# Substitutions in a minibinder against flagellar protein FliS

The target is the flagellar protein FliS from Leptolinea.

Target sequence: MYNQGQVYRKQEVQTATPLHLVIMAYDLAIRSCDQKDMVTALKAVSALRDALDYNYAEIAMNLLALYNWCLDCIRKQEYKQARQTLAELREAWVTIENQMNAPKAHPASTGVSMAVRTA

Starting minibinder: VASKSSAGKSKEERREERRRAGLQDVLDSIEAEVDELEDAEDEEGQERKRFLEAFAEGIARAL

Folding the sequences together gives this model.
């Protein structure tokens, strides 16, 4: 008899990787900062903050502090500082994505769990 | 930590220093975790190490 826990993985794997979903959320936050759309920018950065996985507790806590700082900047309409920080973090996630996609078998998504909790 | 740095610099300089310090804190915590994975011999541990090294590289480029 088969375990039932495998059903979600078969259907979800084809849409987007968890890491790529994080990068897309960064893109929304950055565009919203560029448009000075406070409501959307706050929602996007809050979603990134709330999606943190604390398996690497020190890394997650430092990201939390940085996201809270970005939210404070956005509330003060200091979009440039928040945008720059988000863009730099986005580049780091893209670096991971590129290096993890280097020519080898596609690895399991184990290494992305600290950034995205759902899957 | 809720408090902002205000040690006798312009407002823009304090914000930039806070921003860089936040990124440095992330980088430092990544490097500490990489150090703890230095002895990993299984593939999963080595894959976590590569993930974190790539993350550290990306943060370091921004600084």
């Amino acid at each position: 008899m088969y375990n039932q826990g495998q059903v979600y993985r078969k259907q979800e794997v084809q849409t987007a990787t968890p890491l790529h979903l994080v990068i897309m959320a960064y893109d929304l936050a950055i565009r919203s900062c560029d448009q000075k759309d406070m409501v959307t920018a706050l929602k996007a950065v809050s979603a990134l903050r709330d999606a943190l996985d604390y398996n690497y507790a020190e890394i997650a806590m430092n990201l939390l502090a940085l996201y809270n700082w970005c939210l404070d900047c956005i509330r003060k309409q200091e979009y440039k500082q928040a945008r720059q920080t988000l863009a730099e973090l986005r580049e780091a996630w893209v670096t991971i994505e590129n290096q993890m996609n280097a020519p080898k078998a596609h690895p399991a998504s184990t290494g992305v769990s600290m950034a995205v909790r759902t899957a | 930590v809720a408090s902002k740095s205000s040690a006798g610099k312009s407002k823009e300089e304090r914000r930039e220093e806070r921003r860089r310090a936040g990124l440095q804190d992330v980088l430092d915590s990544i490097e500490a975790e990489v150090d703890e994975l230095e002895d990993a011999e299984d593939e999963e541990g080595q894959e976590r190490k590569r993930f974190l090294e790539a993350f550290a590289e990306g943060i370091a480029r921004a600084l």

Every structure and outcome here comes from computational prediction, with nothing measured at the bench.

## The binder's second helix and the end of the interface near target Tyr56

What happens when K4R and F55P are made together? The variant ranks far lower than the starting design, which remains the parent sequence. Binder Lys4 lies in a loop with no consistent target contact, whereas Phe55, in the second helix, rests against the target's Ala92, Trp93 and Ile96. The variant has no reliably predicted binding position. Proline removes the aromatic ring and tends to break helices, making it the likelier cause, though the two substitutions are not separated.

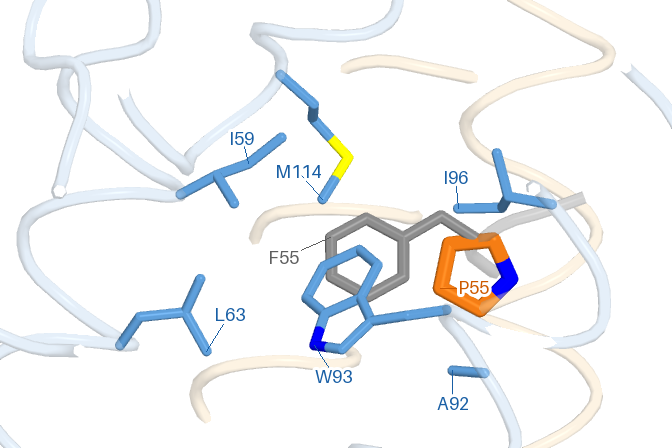
F55P near target Ala92, Trp93 and Ile96, with the old side chain in gray, the new one in orange and target residues in blue. Dashes in these pictures mark polar contacts in a single prediction; the description keeps to bonds found in a majority of the models.

How does the binder fare with E33L and A62R? This pair is computed to be strongly unfavorable. In the parent sequence, Glu33 in the first helix lies against target Tyr56, and Ala62 in the second touches target Glu88. An arginine could in principle pair with that glutamate, but the variant's placement is too uncertain to show it. Lost polarity at position 33 or added bulk at 62 could each be responsible.

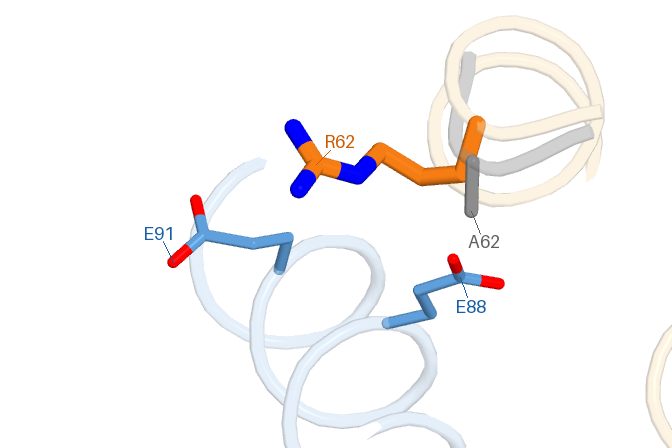
A62R on the binder, beside target Glu88 and Glu91.

What does E33R do on its own? The variant is expected to be a much weaker binder. Arg33 still lies against target Tyr56, as the glutamate does. Elsewhere, binder Leu52 loses its contact with that tyrosine, while binder Val26 gains one with target Leu66. A long, positive side chain may disturb how the two helices meet around Tyr56, although these modest shifts do not fully explain so large a drop.

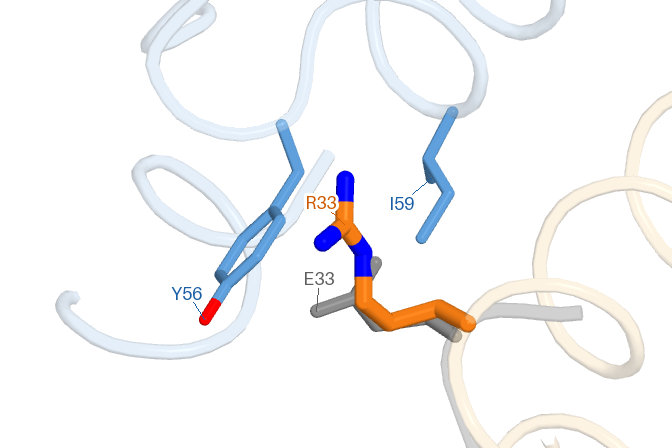
E33R, shown with the target's Tyr56 and Ile59.

## The first helix's arginines and the surface around target Tyr56 and Asn62

Where does a variant with R15A and S29H land? It ranks far below the parent sequence. Both positions are in the binder's first helix: Arg15 forms a salt bridge with target Glu78, and Ser29 fits against target Glu58 and Ile59 while hydrogen bonding to Asn62. No dependable complex emerges after the change. Alanine cannot form the salt bridge, and histidine may be too large for the serine's place, so either could contribute.

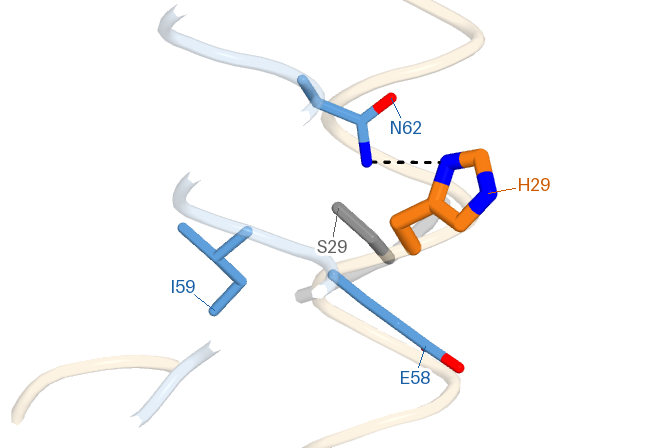
S29H alongside target Glu58, Ile59 and Asn62.

What about R15K combined with R19Y? The combination is computed to be highly unfavorable. Binder Arg19 normally lies across the target's Trp69, Gln84 and Thr85 and makes a salt bridge with Glu88. With the substitutions, it is unclear where the binder sits. Lysine preserves the positive charge that faces target Glu78, so suspicion falls more on tyrosine, which replaces a flexible, charged chain with a rigid, neutral ring.

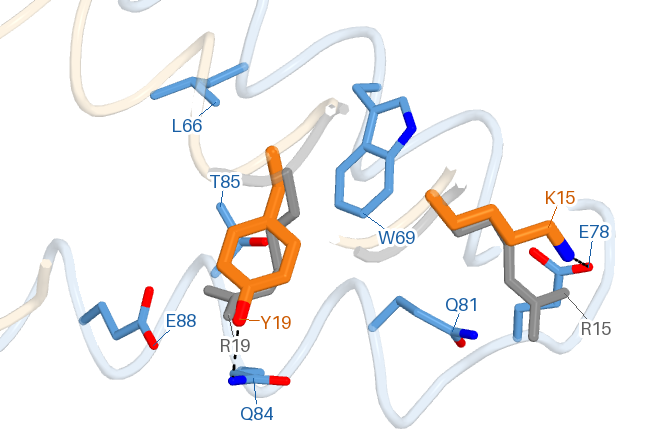
R19Y and R15K among target residues including Trp69, Glu78, Gln84, Thr85 and Glu88.

How does R19I behave as a single substitution? Binding is expected to be much weaker. The arginine's contacts, from target Trp69 across to Glu88, give way to a complex too uncertain to interpret. Here position 19 alone accounts for the loss. Isoleucine is short, branched and nonpolar, and probably suits this partly polar patch poorly because it offers neither a salt bridge nor side-chain hydrogen bonds.

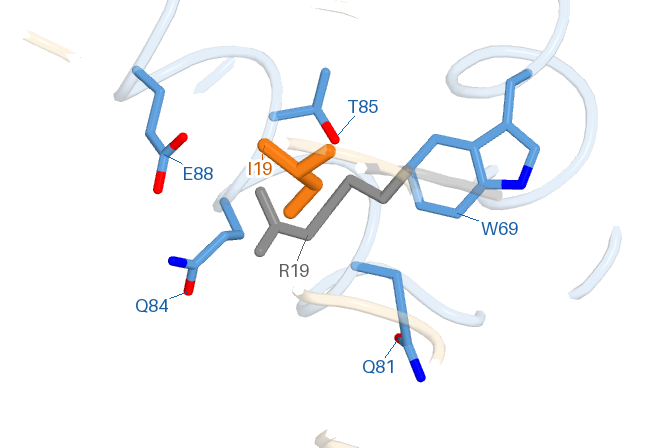
R19I with target Trp69, Gln81, Gln84, Thr85 and Glu88.

What is the effect of L52R? This variant ranks far lower than the parent sequence. Leu52, on the binder's second helix, presents a nonpolar surface to the ring of target Tyr56. With arginine there, the prediction finds no convincing arrangement of the two proteins. A plausible reason is that a longer, charged group is hard to accommodate where the leucine fits.

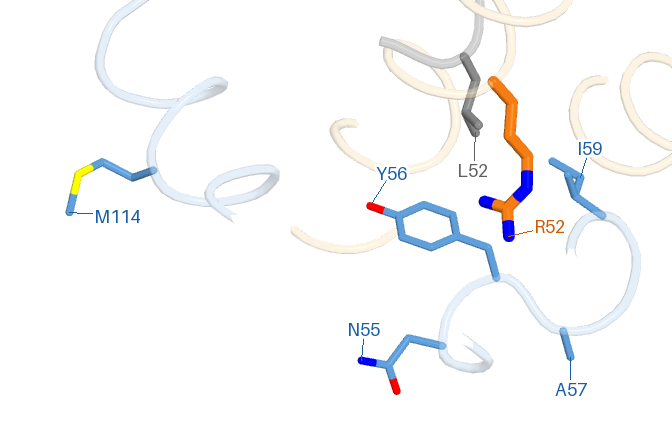
L52R near target Asn55, Tyr56, Ala57, Ile59 and Met114.

How do R15K and R19E work together? They are computed to be unfavorable, though less severely than the earlier changes at position 19. Binder Lys15 keeps the salt bridge to target Glu78 and also touches Trp69 and Gln81. Binder Glu19 hydrogen bonds to target Gln84 and Thr85, but it gives up the Trp69 contact and puts a negative charge beside Glu88, the arginine's salt-bridge partner. Binder Leu23 also loses target Leu66, while binder Phe55 picks up target Leu63.

Since the tyrosine variant also carries R15K, the comparison shows that glutamate is better tolerated than tyrosine at position 19. A flexible polar chain seems to preserve part of the fit, even with an ill-matched charge.

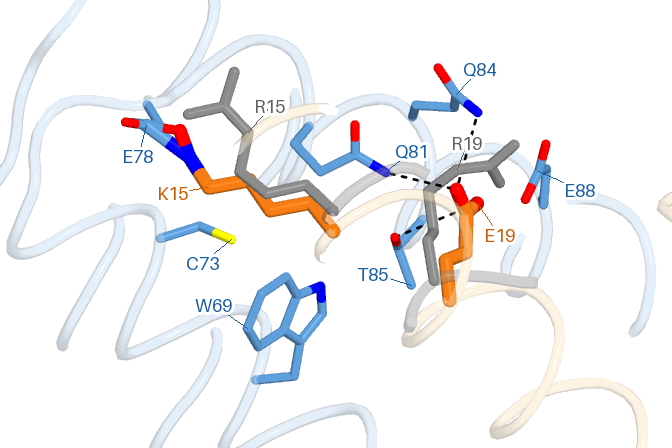
R19E and R15K, with target residues including Trp69, Glu78, Gln81, Gln84, Thr85 and Glu88.

What follows from S29N? The result is expected to be a far weaker binder. Binder Ser29 tucks against target Glu58 and Ile59 and hydrogen bonds to Asn62, whereas the asparagine variant cannot be placed with confidence. Asparagine can also form hydrogen bonds, so polarity alone appears insufficient. The site probably needs something as small as serine, which would fit the histidine variant too.

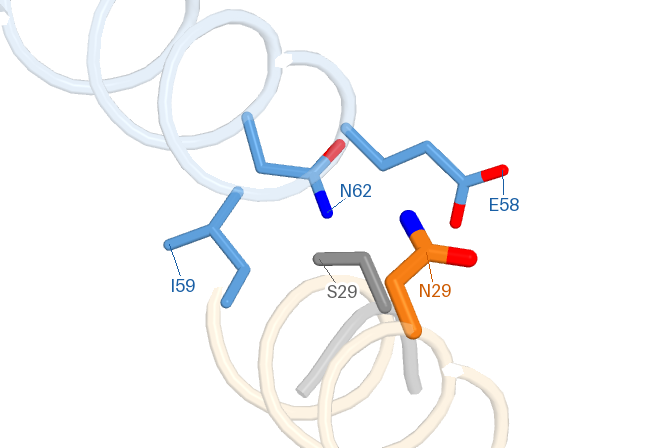
S29N next to the target's Glu58, Ile59 and Asn62.

Where do V26D and E47M leave the design? Together they rank much lower. Val26, in the binder's first helix, sits against target Asn62 and Leu63, while Glu47, in the second, has no regular partner on the target. The variant's contacts cannot be read reliably. Pressing a charged aspartate against a leucine is likely to be costly, but a contribution from the methionine cannot be excluded.

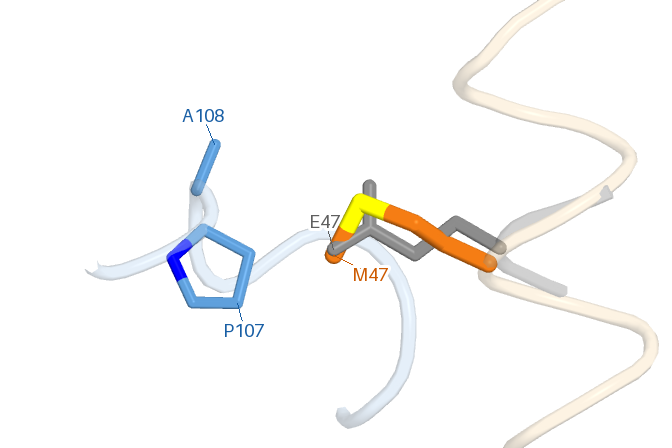
E47M near target Pro107 and Ala108, with the variant overlaid on the parent sequence's pose.

## Along the target helix from Gln81 to Gln99

Does R61K change the picture? It ranks about level with the parent sequence and is not carried forward. Arg61, near the end of the binder's second helix, hydrogen bonds to target Thr95, while lysine only grazes that residue. The hydrogen bond therefore seems to contribute little, at least when the position keeps a long, positive side chain.

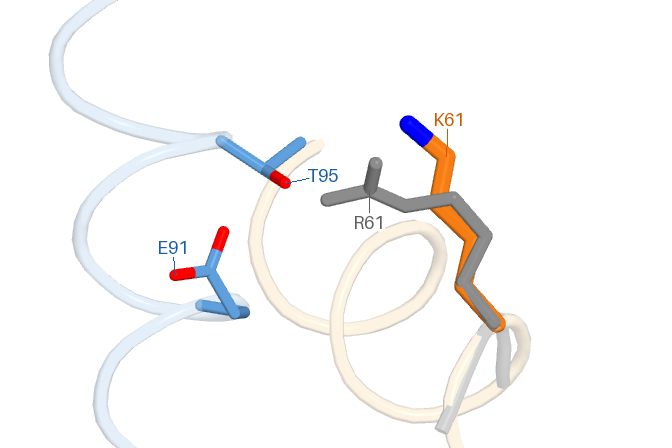
R61K beside target Glu91 and Thr95.

How is F55Y received? The substitution is computed to be very unfavorable. Binder Phe55 meets a nonpolar patch formed by target Ala92, Trp93 and Ile96, and adding a single hydroxyl leaves the binder without a well-defined position. The hydroxyl may lack room, or it may be buried without a hydrogen-bond partner. Keeping an aromatic ring is evidently not enough in these predictions.

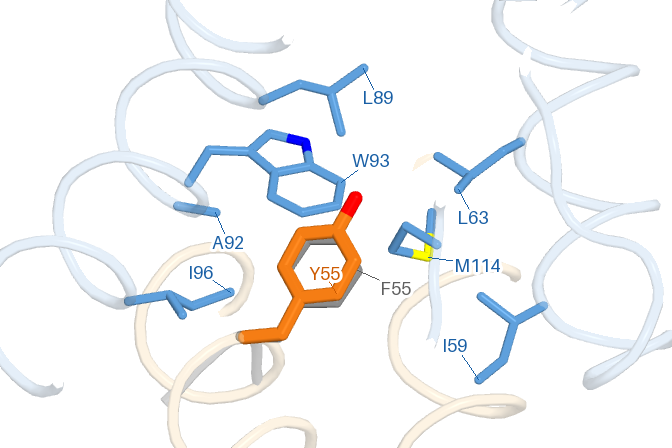
F55Y among target residues including Leu89, Ala92, Trp93 and Ile96.

What comes of E16D? The variant ranks higher and becomes the new parent sequence. Position 16, in the binder's first helix, only brushes target Gln84, whether it holds glutamate or aspartate. The one gained contact is elsewhere, between binder Leu23 and target Glu88. Shortening the side chain while keeping its charge may let the helix settle differently, but the contacts at position 16 do not explain the gain.

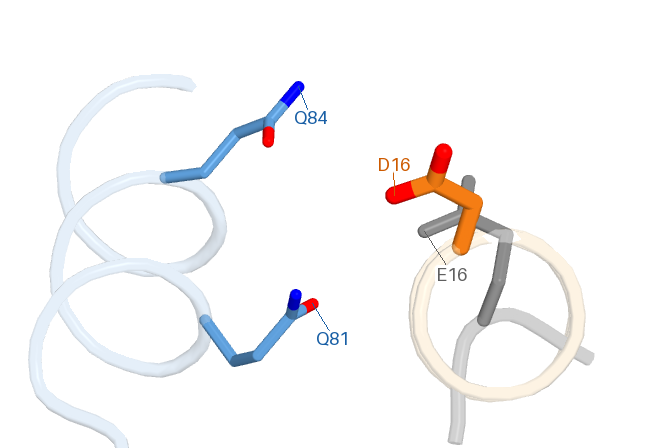
E16D with the target's Gln81 and Gln84.

## Around target Asn62 and the target's aromatic residues

What does D25P do on this background? It is expected to make a much weaker binder than the parent sequence. Binder Asp25 lies against target Asn62 and shares a backbone hydrogen bond with it. The proline variant yields no trustworthy model of the complex. Proline lacks the amide hydrogen needed within a helix, so it probably distorts the stretch that also presents binder Val26 and Ser29 to the same asparagine.

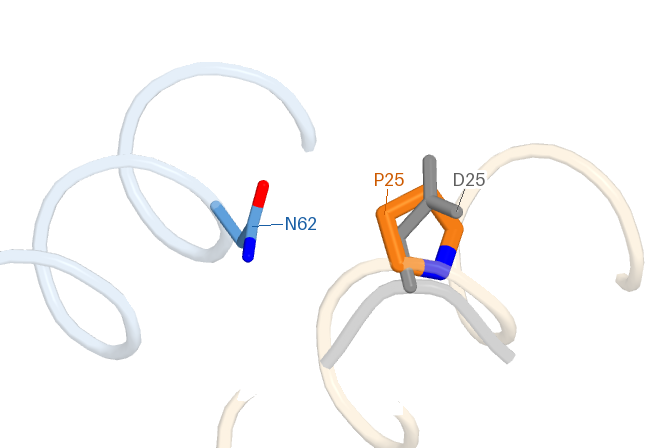
D25P shown against target Asn62.

How does the pairing of R18E and E33Q turn out? It is computed to be favorable, and both substitutions join E16D in the parent sequence. Binder Arg18 rests on target Trp69, and Glu18 keeps that contact while adding a hydrogen bond, plausibly to the ring's NH group. Binder Gln33 stays against target Tyr56, keeping glutamate's shape without its charge, a gentler change than the earlier leucine or arginine. The new hydrogen bond is an appealing explanation, but neither substitution is tested alone.

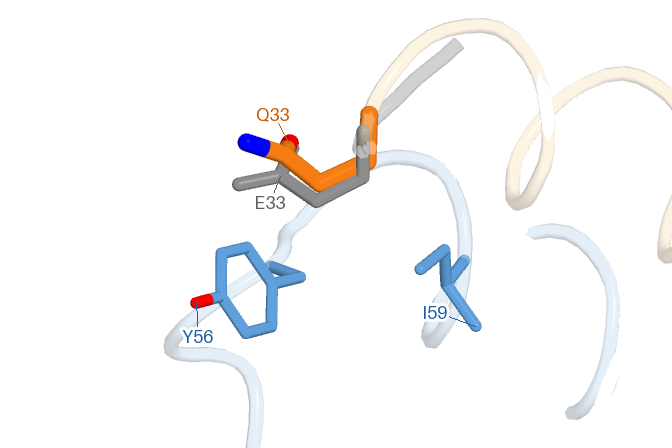
E33Q alongside target Tyr56 and Ile59.

What about F55H? This variant ranks far below the updated parent sequence. Where binder Phe55 lies against target Ala92, Trp93 and Ile96, histidine offers a smaller, more polar ring, and the predicted binding mode becomes uncertain. Taken with the tyrosine and proline variants, this suggests that the patch favors a large, wholly nonpolar side chain on an intact helix.

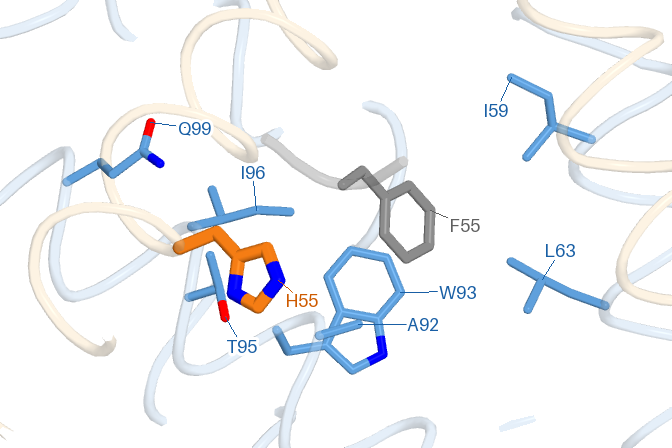
F55H near target Ala92, Trp93 and Ile96, with the variant superimposed on the parent sequence's pose.

What do R15L and D25F bring? The pair is computed to be roughly neutral, and neither is kept. In the current parent sequence, Arg15 touches target Trp69, Cys73 and Gln81 and forms salt bridges with Asp72 and Glu78, but also sits near the target's positive Lys76. Leucine sheds both the bridges and that possible repulsion, and lies against target Trp69, Glu78 and Gln81.

Binder Phe25 retains the aspartate's contact and backbone hydrogen bond with target Asn62. Elsewhere, binder Lys11 gains a salt bridge to target Glu78, binder Gln33 reaches target Ile59, and the binder's own Ile59 loses target Ala92. These gains and losses may cancel, with Lys11 partly standing in for Arg15.

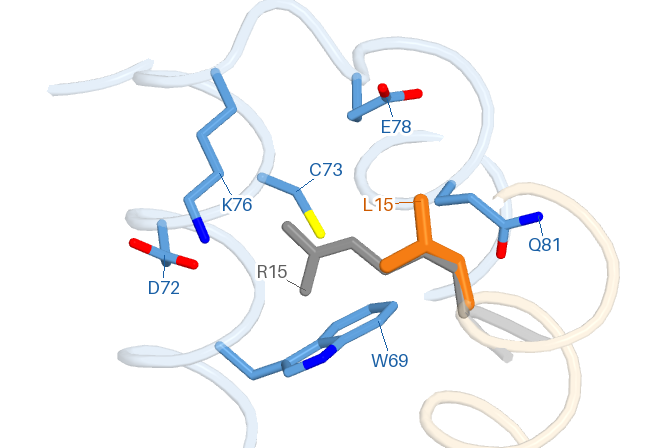
R15L amid target Trp69, Asp72, Cys73, Lys76, Glu78 and Gln81.

## The whole interface

The best design carries E16D, R18E and E33Q. It ranks far higher than the starting design, and its interface is predicted with confidence.

Final sequence: VASKSSAGKSKEERRDEERRAGLQDVLDSIEAQVDELEDAEDEEGQERKRFLEAFAEGIARAL

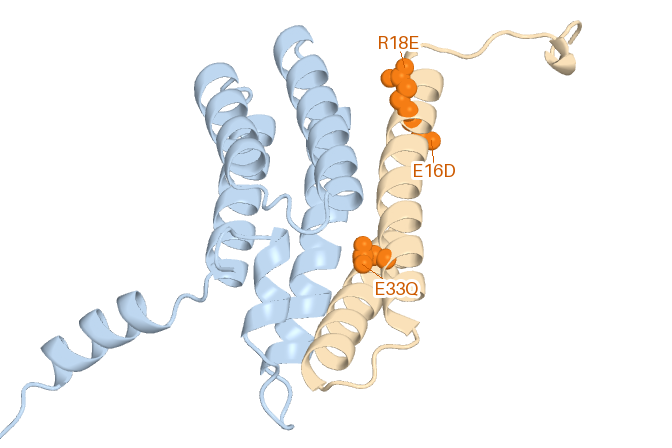
The final complex, with the target in pale blue, the binder in pale orange and side chains that differ from the start as orange spheres.

The predictions favor nonpolar contacts from both binder helices. The clearest case is Phe55 against target Ala92, Trp93 and Ile96, where even tyrosine and histidine fare badly. Binder Leu52, which ends up against target Met114, is much preferred to arginine. Binder Val26 against target Leu63 probably needs to stay nonpolar too, though it is only changed as part of a pair. Binder Leu23 and Ile30 add further packing but are untested.

Among the binder's polar positions, the predictions favor Arg19 opposite target Glu88 and a small hydrogen-bonding Ser29 beside target Asn62. They also prefer Asp16 at the edge of the interface, and the combination of Glu18 at target Trp69 with Gln33 at target Tyr56. There is some freedom, since the binder tolerates Lys61, and Leu15 together with Phe25.

On the binder, the predictions argue against proline within the contacting helices, charged or polar groups at the nonpolar contacts, extra bulk at position 29, arginine at 33, and a hydrophobic or acidic replacement for Arg19.